The target, a chitin-binding type-3 domain-containing protein: MELSQDLQNKINAVAVTSQINKLLIKVALAILTGQPYDDIKTEYESKLAAVDDTVALCMPDYFPAWDGNGVAYEVGQRVVYDNVLYKVITAHTSQATWTPVDAPSLFAKVLTSDDGTPLPWEQPDSTNPYMKGDKVLYNGKVYESLIDNNVWAPDAYPAGWKEIGDAET

The starting minibinder: MSEAERERLARRAARRARRAEKYKTLSPRQRIRREQIDLLFDMAEDLAEERRRGIRPTLSDEEIIEALPIITGLLLA

Predicted starting complex, target first:
Amino acid sequence: MELSQDLQNKINAVAVTSQINKLLIKVALAILTGQPYDDIKTEYESKLAAVDDTVALCMPDYFPAWDGNGVAYEVGQRVVYDNVLYKVITAHTSQATWTPVDAPSLFAKVLTSDDGTPLPWEQPDSTNPYMKGDKVLYNGKVYESLIDNNVWAPDAYPAGWKEIGDAET
Amino acid sequence: MSEAERERLARRAARRARRAEKYKTLSPRQRIRREQIDLLFDMAEDLAEERRRGIRPTLSDEEIIEALPIITGLLLA
């Protein structure tokens, strides 16, 4: 019996978080014994940066909230902003106005799949609307945008979307 | 409890409160884990900063009481 890709991603997340939990225990032991923790922190951050995107979506509690107050972000780091996981795509020092939503040259949403499975519809703003041909999952169905600059949900503006099937094959 | 310890604990509580709003979509178990991670790194960095300033840090009883359940939870996970 083969495992589904979703279940395999969750199993991989258990393995990765188990390794990371060992590092967290080392942090706690360093605190209790008065030892430096810098090498442990470096290994922890390195392991988080190496997590695959599909696995990272199964373990969002391991990633920090976006911080706009002068954080030195490196490519591949993930942050949570407005309940969405983002990945740093351009190294930079953060500023309060360069949010993951407002700075698409600096951050990309972490996608759920590369196999063409549509992502759930999410309310866009004026900087990241859906474009003609984009596909979304909404209420268990797949829709394709019929217009550029589409900021509406399929049920809010049905004329701007074409239902092309159910979410399963 | 020293004044430095009291100030450290107060800063940590304030950070915890501000972070709680950022992770509302997490399940209760995930929120507990996120809070544990944030607490550990806050404690570690606070003590490391005191060392860099030449202050000899000591754990308060409150900090030991907070840290021990985290270790147990991580071992049982």

The binder's second and third helices lay across a largely hydrophobic target helix bearing L24, I25, A28, I31 and L32, flanked by Y37, K41 and Y44. Its first two helices also reached target residues P60 to A65 and N83. All structures and binding outcomes here were computed, not measured.

## Positions 45 and 74

E to D at position 45 and L to F at position 74 rendered the binder less potent in prediction. Binder D45 kept the hydrogen bond to target Y37 and added a salt bridge to target K41, while F74 retained leucine's partners. Binder F41, however, lost contact with target Y37, which may have outweighed the gains.

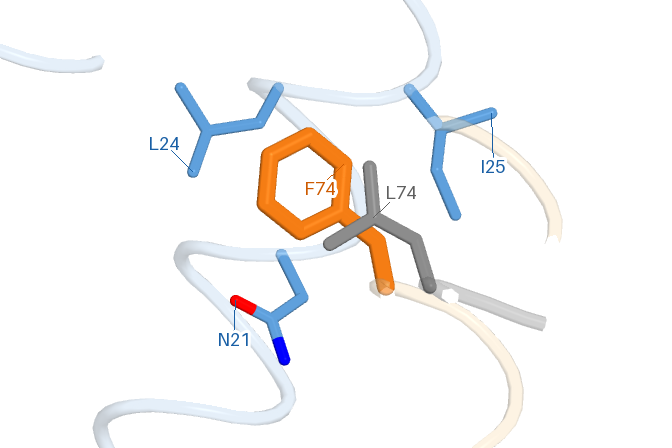
L to F at position 74 beside target N21, L24 and I25, with the old side chain gray, the new one orange and target residues blue. The close-ups each come from a single predicted structure, whose polar contacts are dashed; a bond that most other predictions lack is treated as absent in the text.

## Positions 25, 40 and 44

T to Y at position 25, L to Y at 40 and A to Q at 44, placed in the current lead, shifted predicted binding sharply for the worse. No reliable complex emerged. Binder L40 had rested on target L24 and A28, and A44 on target I31 and Y37, so larger, more polar replacements may not have fitted.

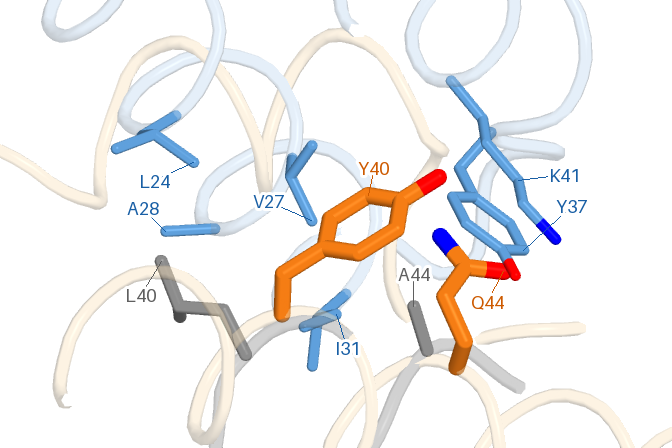
L to Y at position 40 and A to Q at 44, overlaid on the earlier pose near target L24, A28, I31 and Y37.

## Positions 51, 74 and 75

Relative to the current lead, the design with R to Q at position 51, L to D at 74 and L to V at 75 was predicted to bind far worse. Position 51 remained marginal, but 74 and 75 both lost their hold around target I25. Aspartate is costly to bury on a hydrophobic surface, and valine may have lacked the reach.

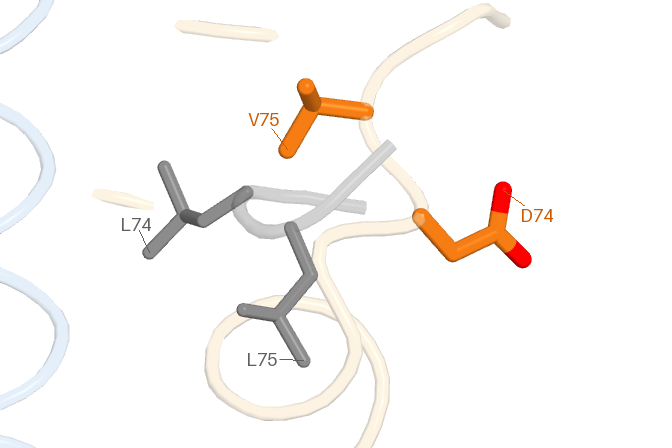
L to D at position 74 and L to V at 75, with the old binder overlaid on the new pose and no target residue close enough to draw.

## Positions 23, 41 and 44

With Y to K at position 23, F to S at 41 and A to S at 44, predicted binding fell steeply. The model found no trustworthy arrangement. Binder Y23 had hydrogen-bonded to the target backbone, and F41 had nestled among target L24, V27, Y37, K41 and Y44. Serine could hardly replace that ring, although no edit was isolated.

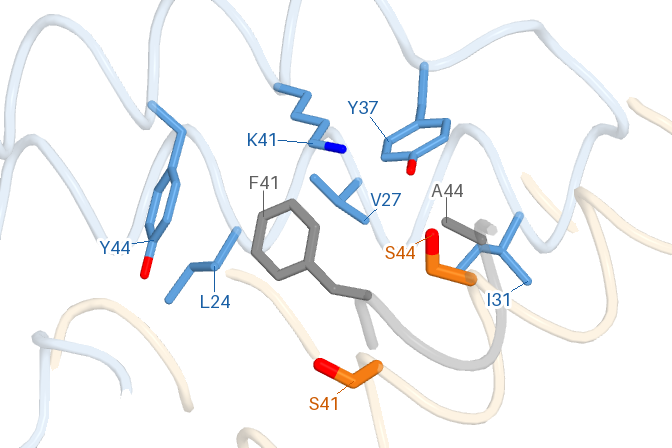
F to S at position 41 and A to S at 44, overlaid on the earlier pose near target V27, I31, Y37 and Y44.

## Positions 24 and 44

K to R at position 24 and A to Q at 44 made the binder much less potent in prediction. Again the placement was uncertain. Binder K24 had only grazed target N83 and arginine preserved its charge, so glutamine crowding target I31 and Y37 seemed the likelier cause.

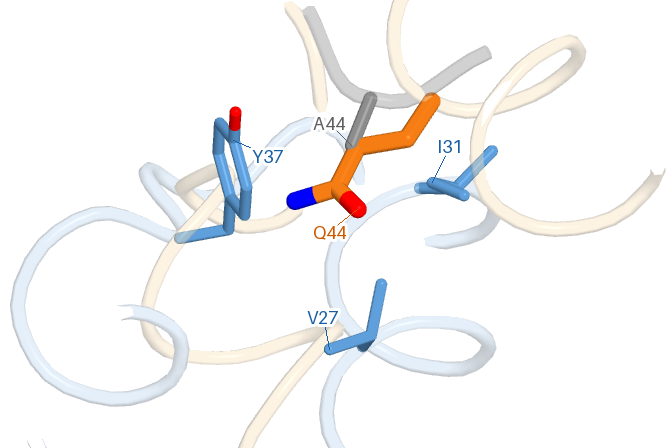
A to Q at position 44, overlaid on the earlier pose beside target V27, I31 and Y37.

## Position 25

T to G at position 25 shifted predicted binding favorably, and this design became the current lead. Threonine had leaned on target N83, whereas glycine formed a backbone hydrogen bond to it. Extra flexibility at the end of the binder's first helix may have eased that approach.

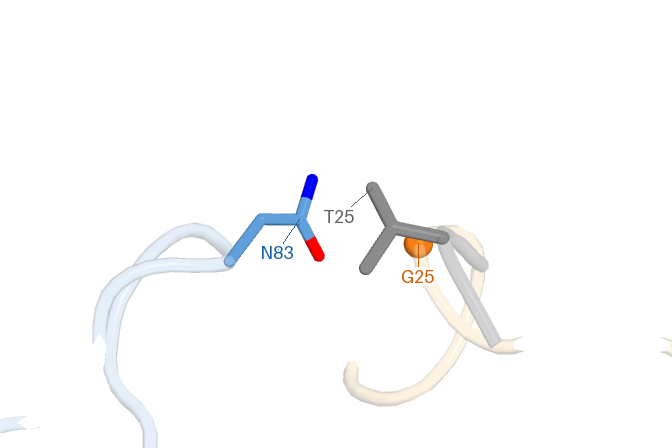
T to G at position 25 beside target N83.

## Positions 22 and 43

Compared with the current lead, the design with K to T at position 22 and M to K at 43 was expected to bind worse. Binder T22 kept target A65 and added contact with V80 and a backbone bond to N83. But K43 nearly let go of target I31, where methionine had packed, and binder L59 lost it too. A charge plausibly suited that nonpolar patch poorly.

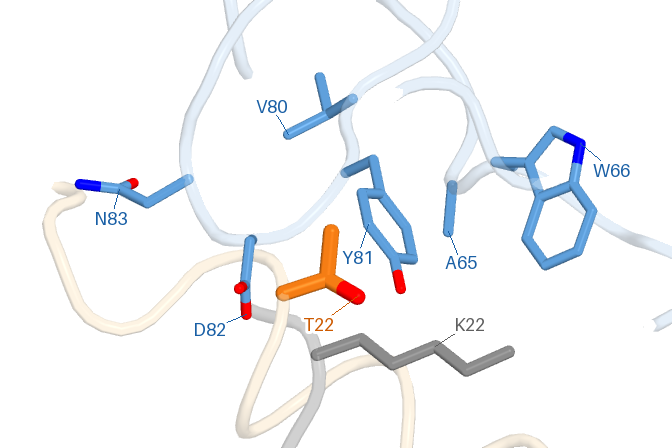
K to T at position 22 near target A65, V80 and N83.

## Positions 18 and 77

Applying R to A at position 18 and A to S at 77 raised predicted binding, and both were carried forward. Position 18 had no stable target contact either way. Serine's hydroxyl turned a glancing contact with target N21 into a hydrogen bond, a possible but unisolated contribution.

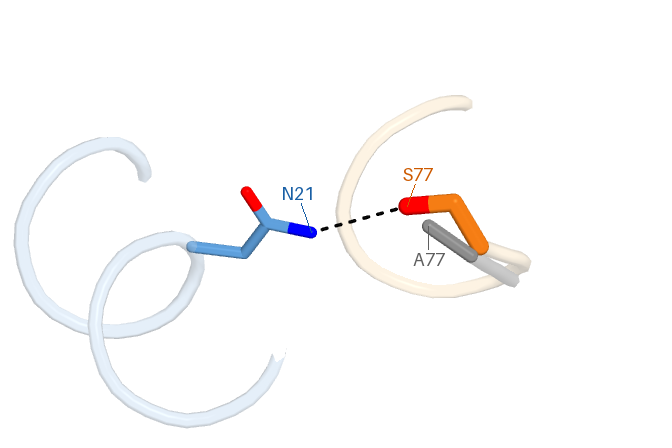
A to S at position 77 beside target N21.

## Positions 22 and 73

K to A at position 22 and G to D at 73 rendered the binder more potent in prediction, giving a new lead. Binder A22 gave up lysine's bond to target W66 but gained V80 packing and a backbone bond to N83. Threonine had done likewise, casting further suspicion on the K43 that accompanied it. Binder D73 made no steady contact, and S77 lost its hydrogen bond.

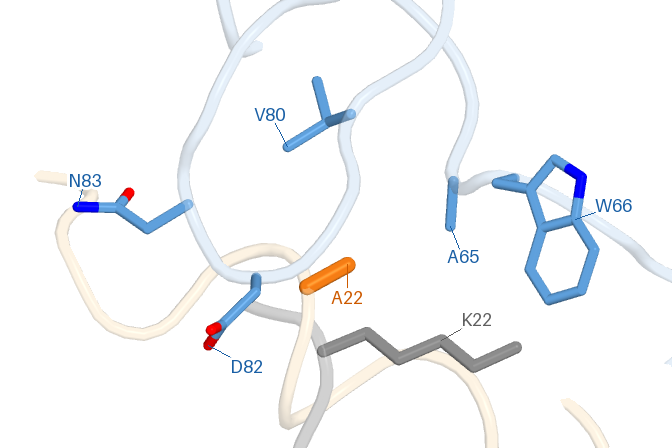
K to A at position 22 near target A65, W66, V80 and N83.

## Positions 25, 34 and 68

In the current lead, G to T at position 25, R to H at 34 and L to F at 68 shifted predicted binding very unfavorably. Binder T25 lost the bond to target N83, and F68 left target L32. The shorter H34 bonded to the target backbone at F63 and A65 but abandoned D61. Any of these losses could have mattered.

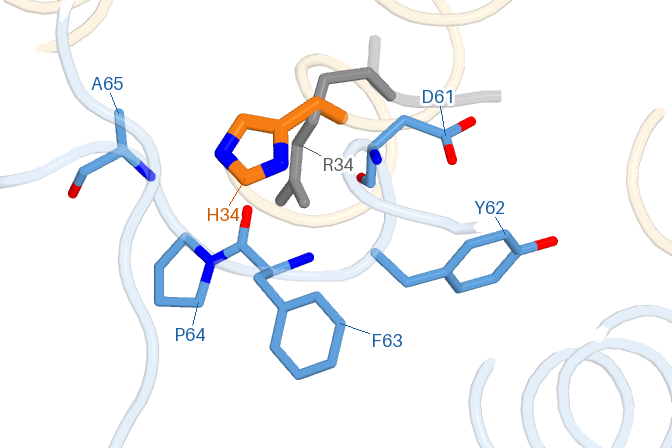
R to H at position 34 beside target D61 to A65.

## Positions 2, 5 and 24

Relative to the current lead, the design with S to T at position 2, E to Q at 5 and K to A at 24 was predicted to bind better, and all three edits were kept. Positions 2 and 5 made no steady contact, and A24 surrendered a salt bridge to target D82. Binder A22 also lost its packing, while R34 gained target P64 and a bond to the Y62 backbone. These contacts did not clearly explain the improvement.

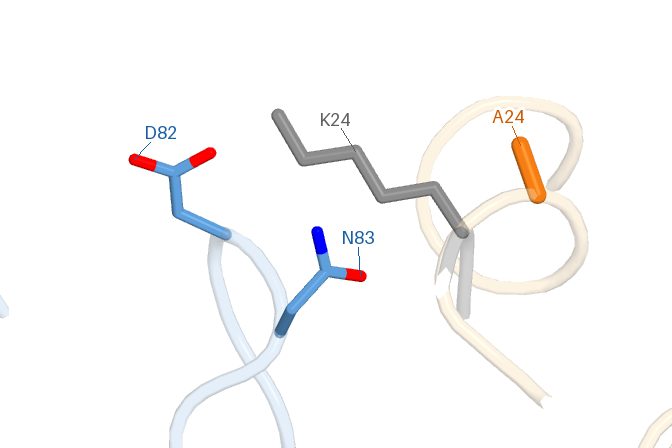
K to A at position 24 near target D82 and N83.

## Positions 48 and 67

When A to L at position 48 and A to D at 67 were applied, predicted binding went down. Binder L48 only brushed target Y37 and D38. Binder D67 and its neighbor L68 both lost target L32, suggesting that charge was unwelcome beside this leucine.

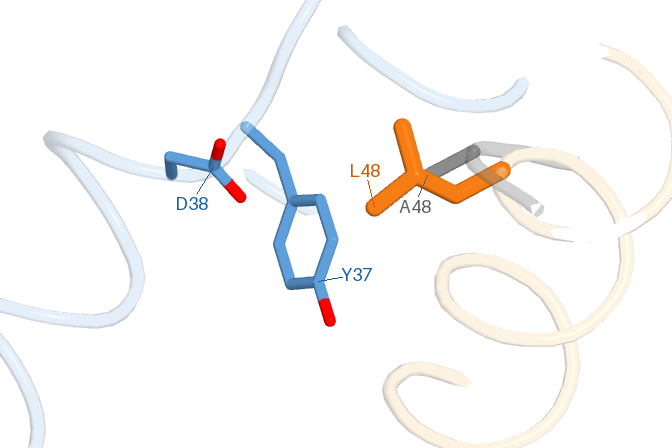
A to L at position 48 near target Y37 and D38.

## Positions 34 and 47

R to L at position 34 and L to Y at 47 left the binder far less potent in prediction. Binder Y47 still rested on target I31. L34 packed against target F63 and P64, but lacked arginine's hydrogen-bond donors for the backbone of D61, Y62 and F63, the likelier loss.

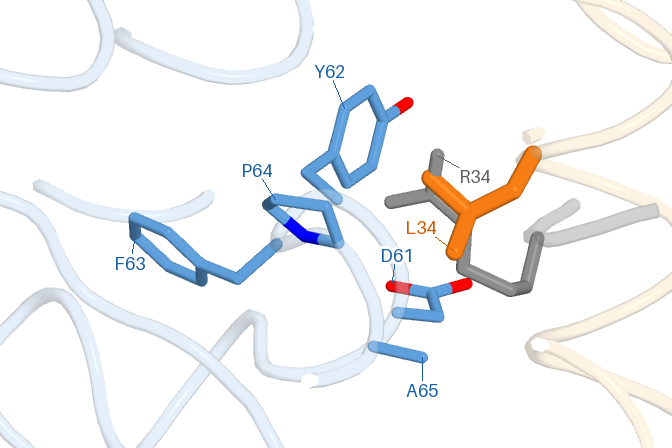
R to L at position 34 beside target D61 to A65.

## Positions 37 and 71

I to L at position 37 and I to V at 71, introduced into the current lead, shifted predicted binding strongly downward. Binder L37 kept target L24 and Y62, but neighboring L40 lost L24, and the shorter V71 merely skimmed target A28. Exact shape seemed to matter even among similar hydrophobic residues.

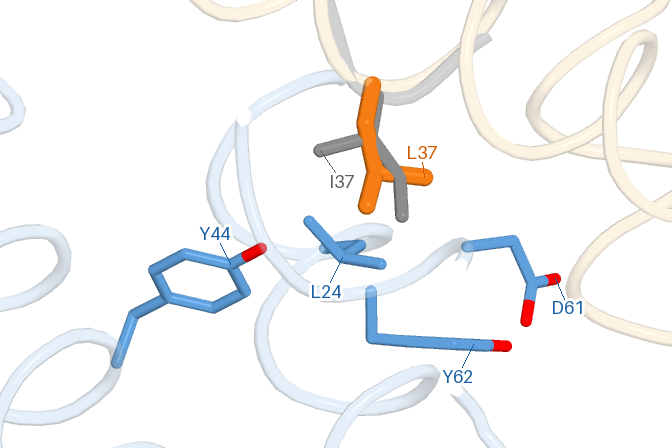
I to L at position 37 near target L24, Y44, D61 and Y62.

## Position 37

Against the current lead, the design with I to M at position 37 was predicted to bind worse. Methionine kept target L24 and Y62 and reached Y44, while binder R34 lost target P64. Isoleucine's stiffer, branched side chain may have fitted better despite touching fewer residues.

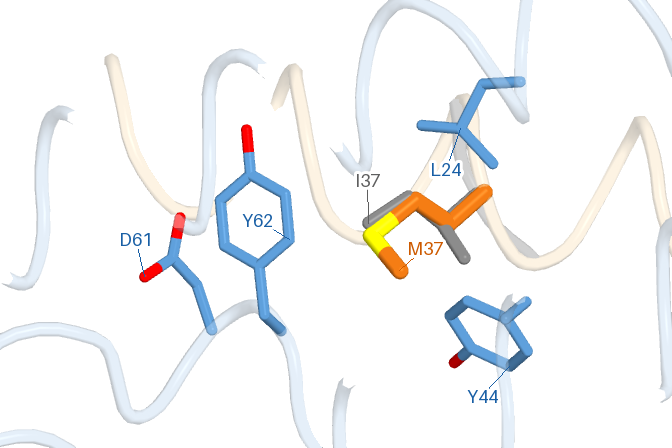
I to M at position 37 near target L24, Y44, D61 and Y62.

## Positions 25, 44 and 59

With G to L at position 25, A to V at 44 and L to W at 59, predicted binding dropped. Binder L25 bonded to target N83 through its backbone, but W59 lost target I31 and L32. Binder V44 kept alanine's partners while F41 and E45 lost target Y37, perhaps because valine's bulk pushed it away.

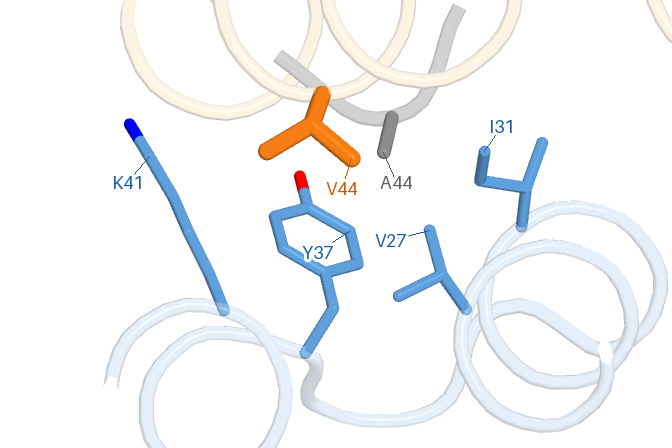
A to V at position 44 beside target V27, I31, Y37 and K41.

## What the predictions favor

The best design carried T2, Q5, A18, A22, A24, G25, D73 and S77, and was predicted to bind far better than the start, with a confidently modelled interface: MTEAQRERLARRAARRAARAEAYAGLSPRQRIRREQIDLLFDMAEDLAEERRRGIRPTLSDEEIIEALPIITDLLLS

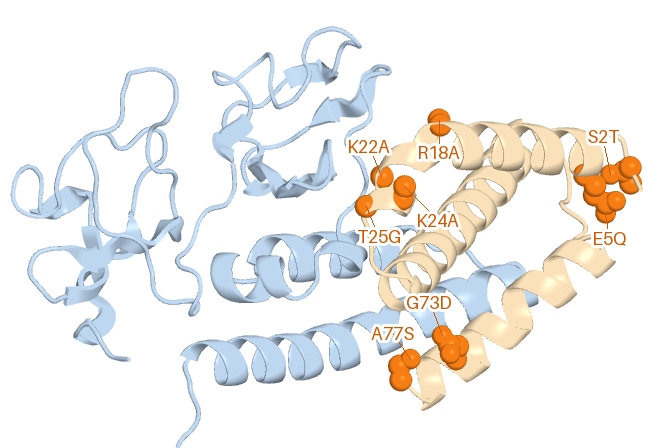
The final complex, with the target pale blue, the binder pale orange and side chains differing from the start as orange spheres.

The predictions favored preserving the hydrophobic center: binder I37, L40 and F41 around target L24; M43, a small A44, L47 and L59 around target I31; and L68, I71, L74 and L75 along target L32, A28 and I25. At its polar edges, binder R34 supplied hydrogen bonds to the target's D61 to F63 backbone, R33 to target N21 and Y62, and E45 to target Y37.

Gains came at the periphery, including small residues at binder positions 22, 24 and 25, though only G25 was tested alone. The predictions argued against bulk at 44, replacing R34, charge at 43, 67 or 74, and reshaping the central hydrophobic side chains. Of these warnings, only the one against methionine at 37 rested on a single edit.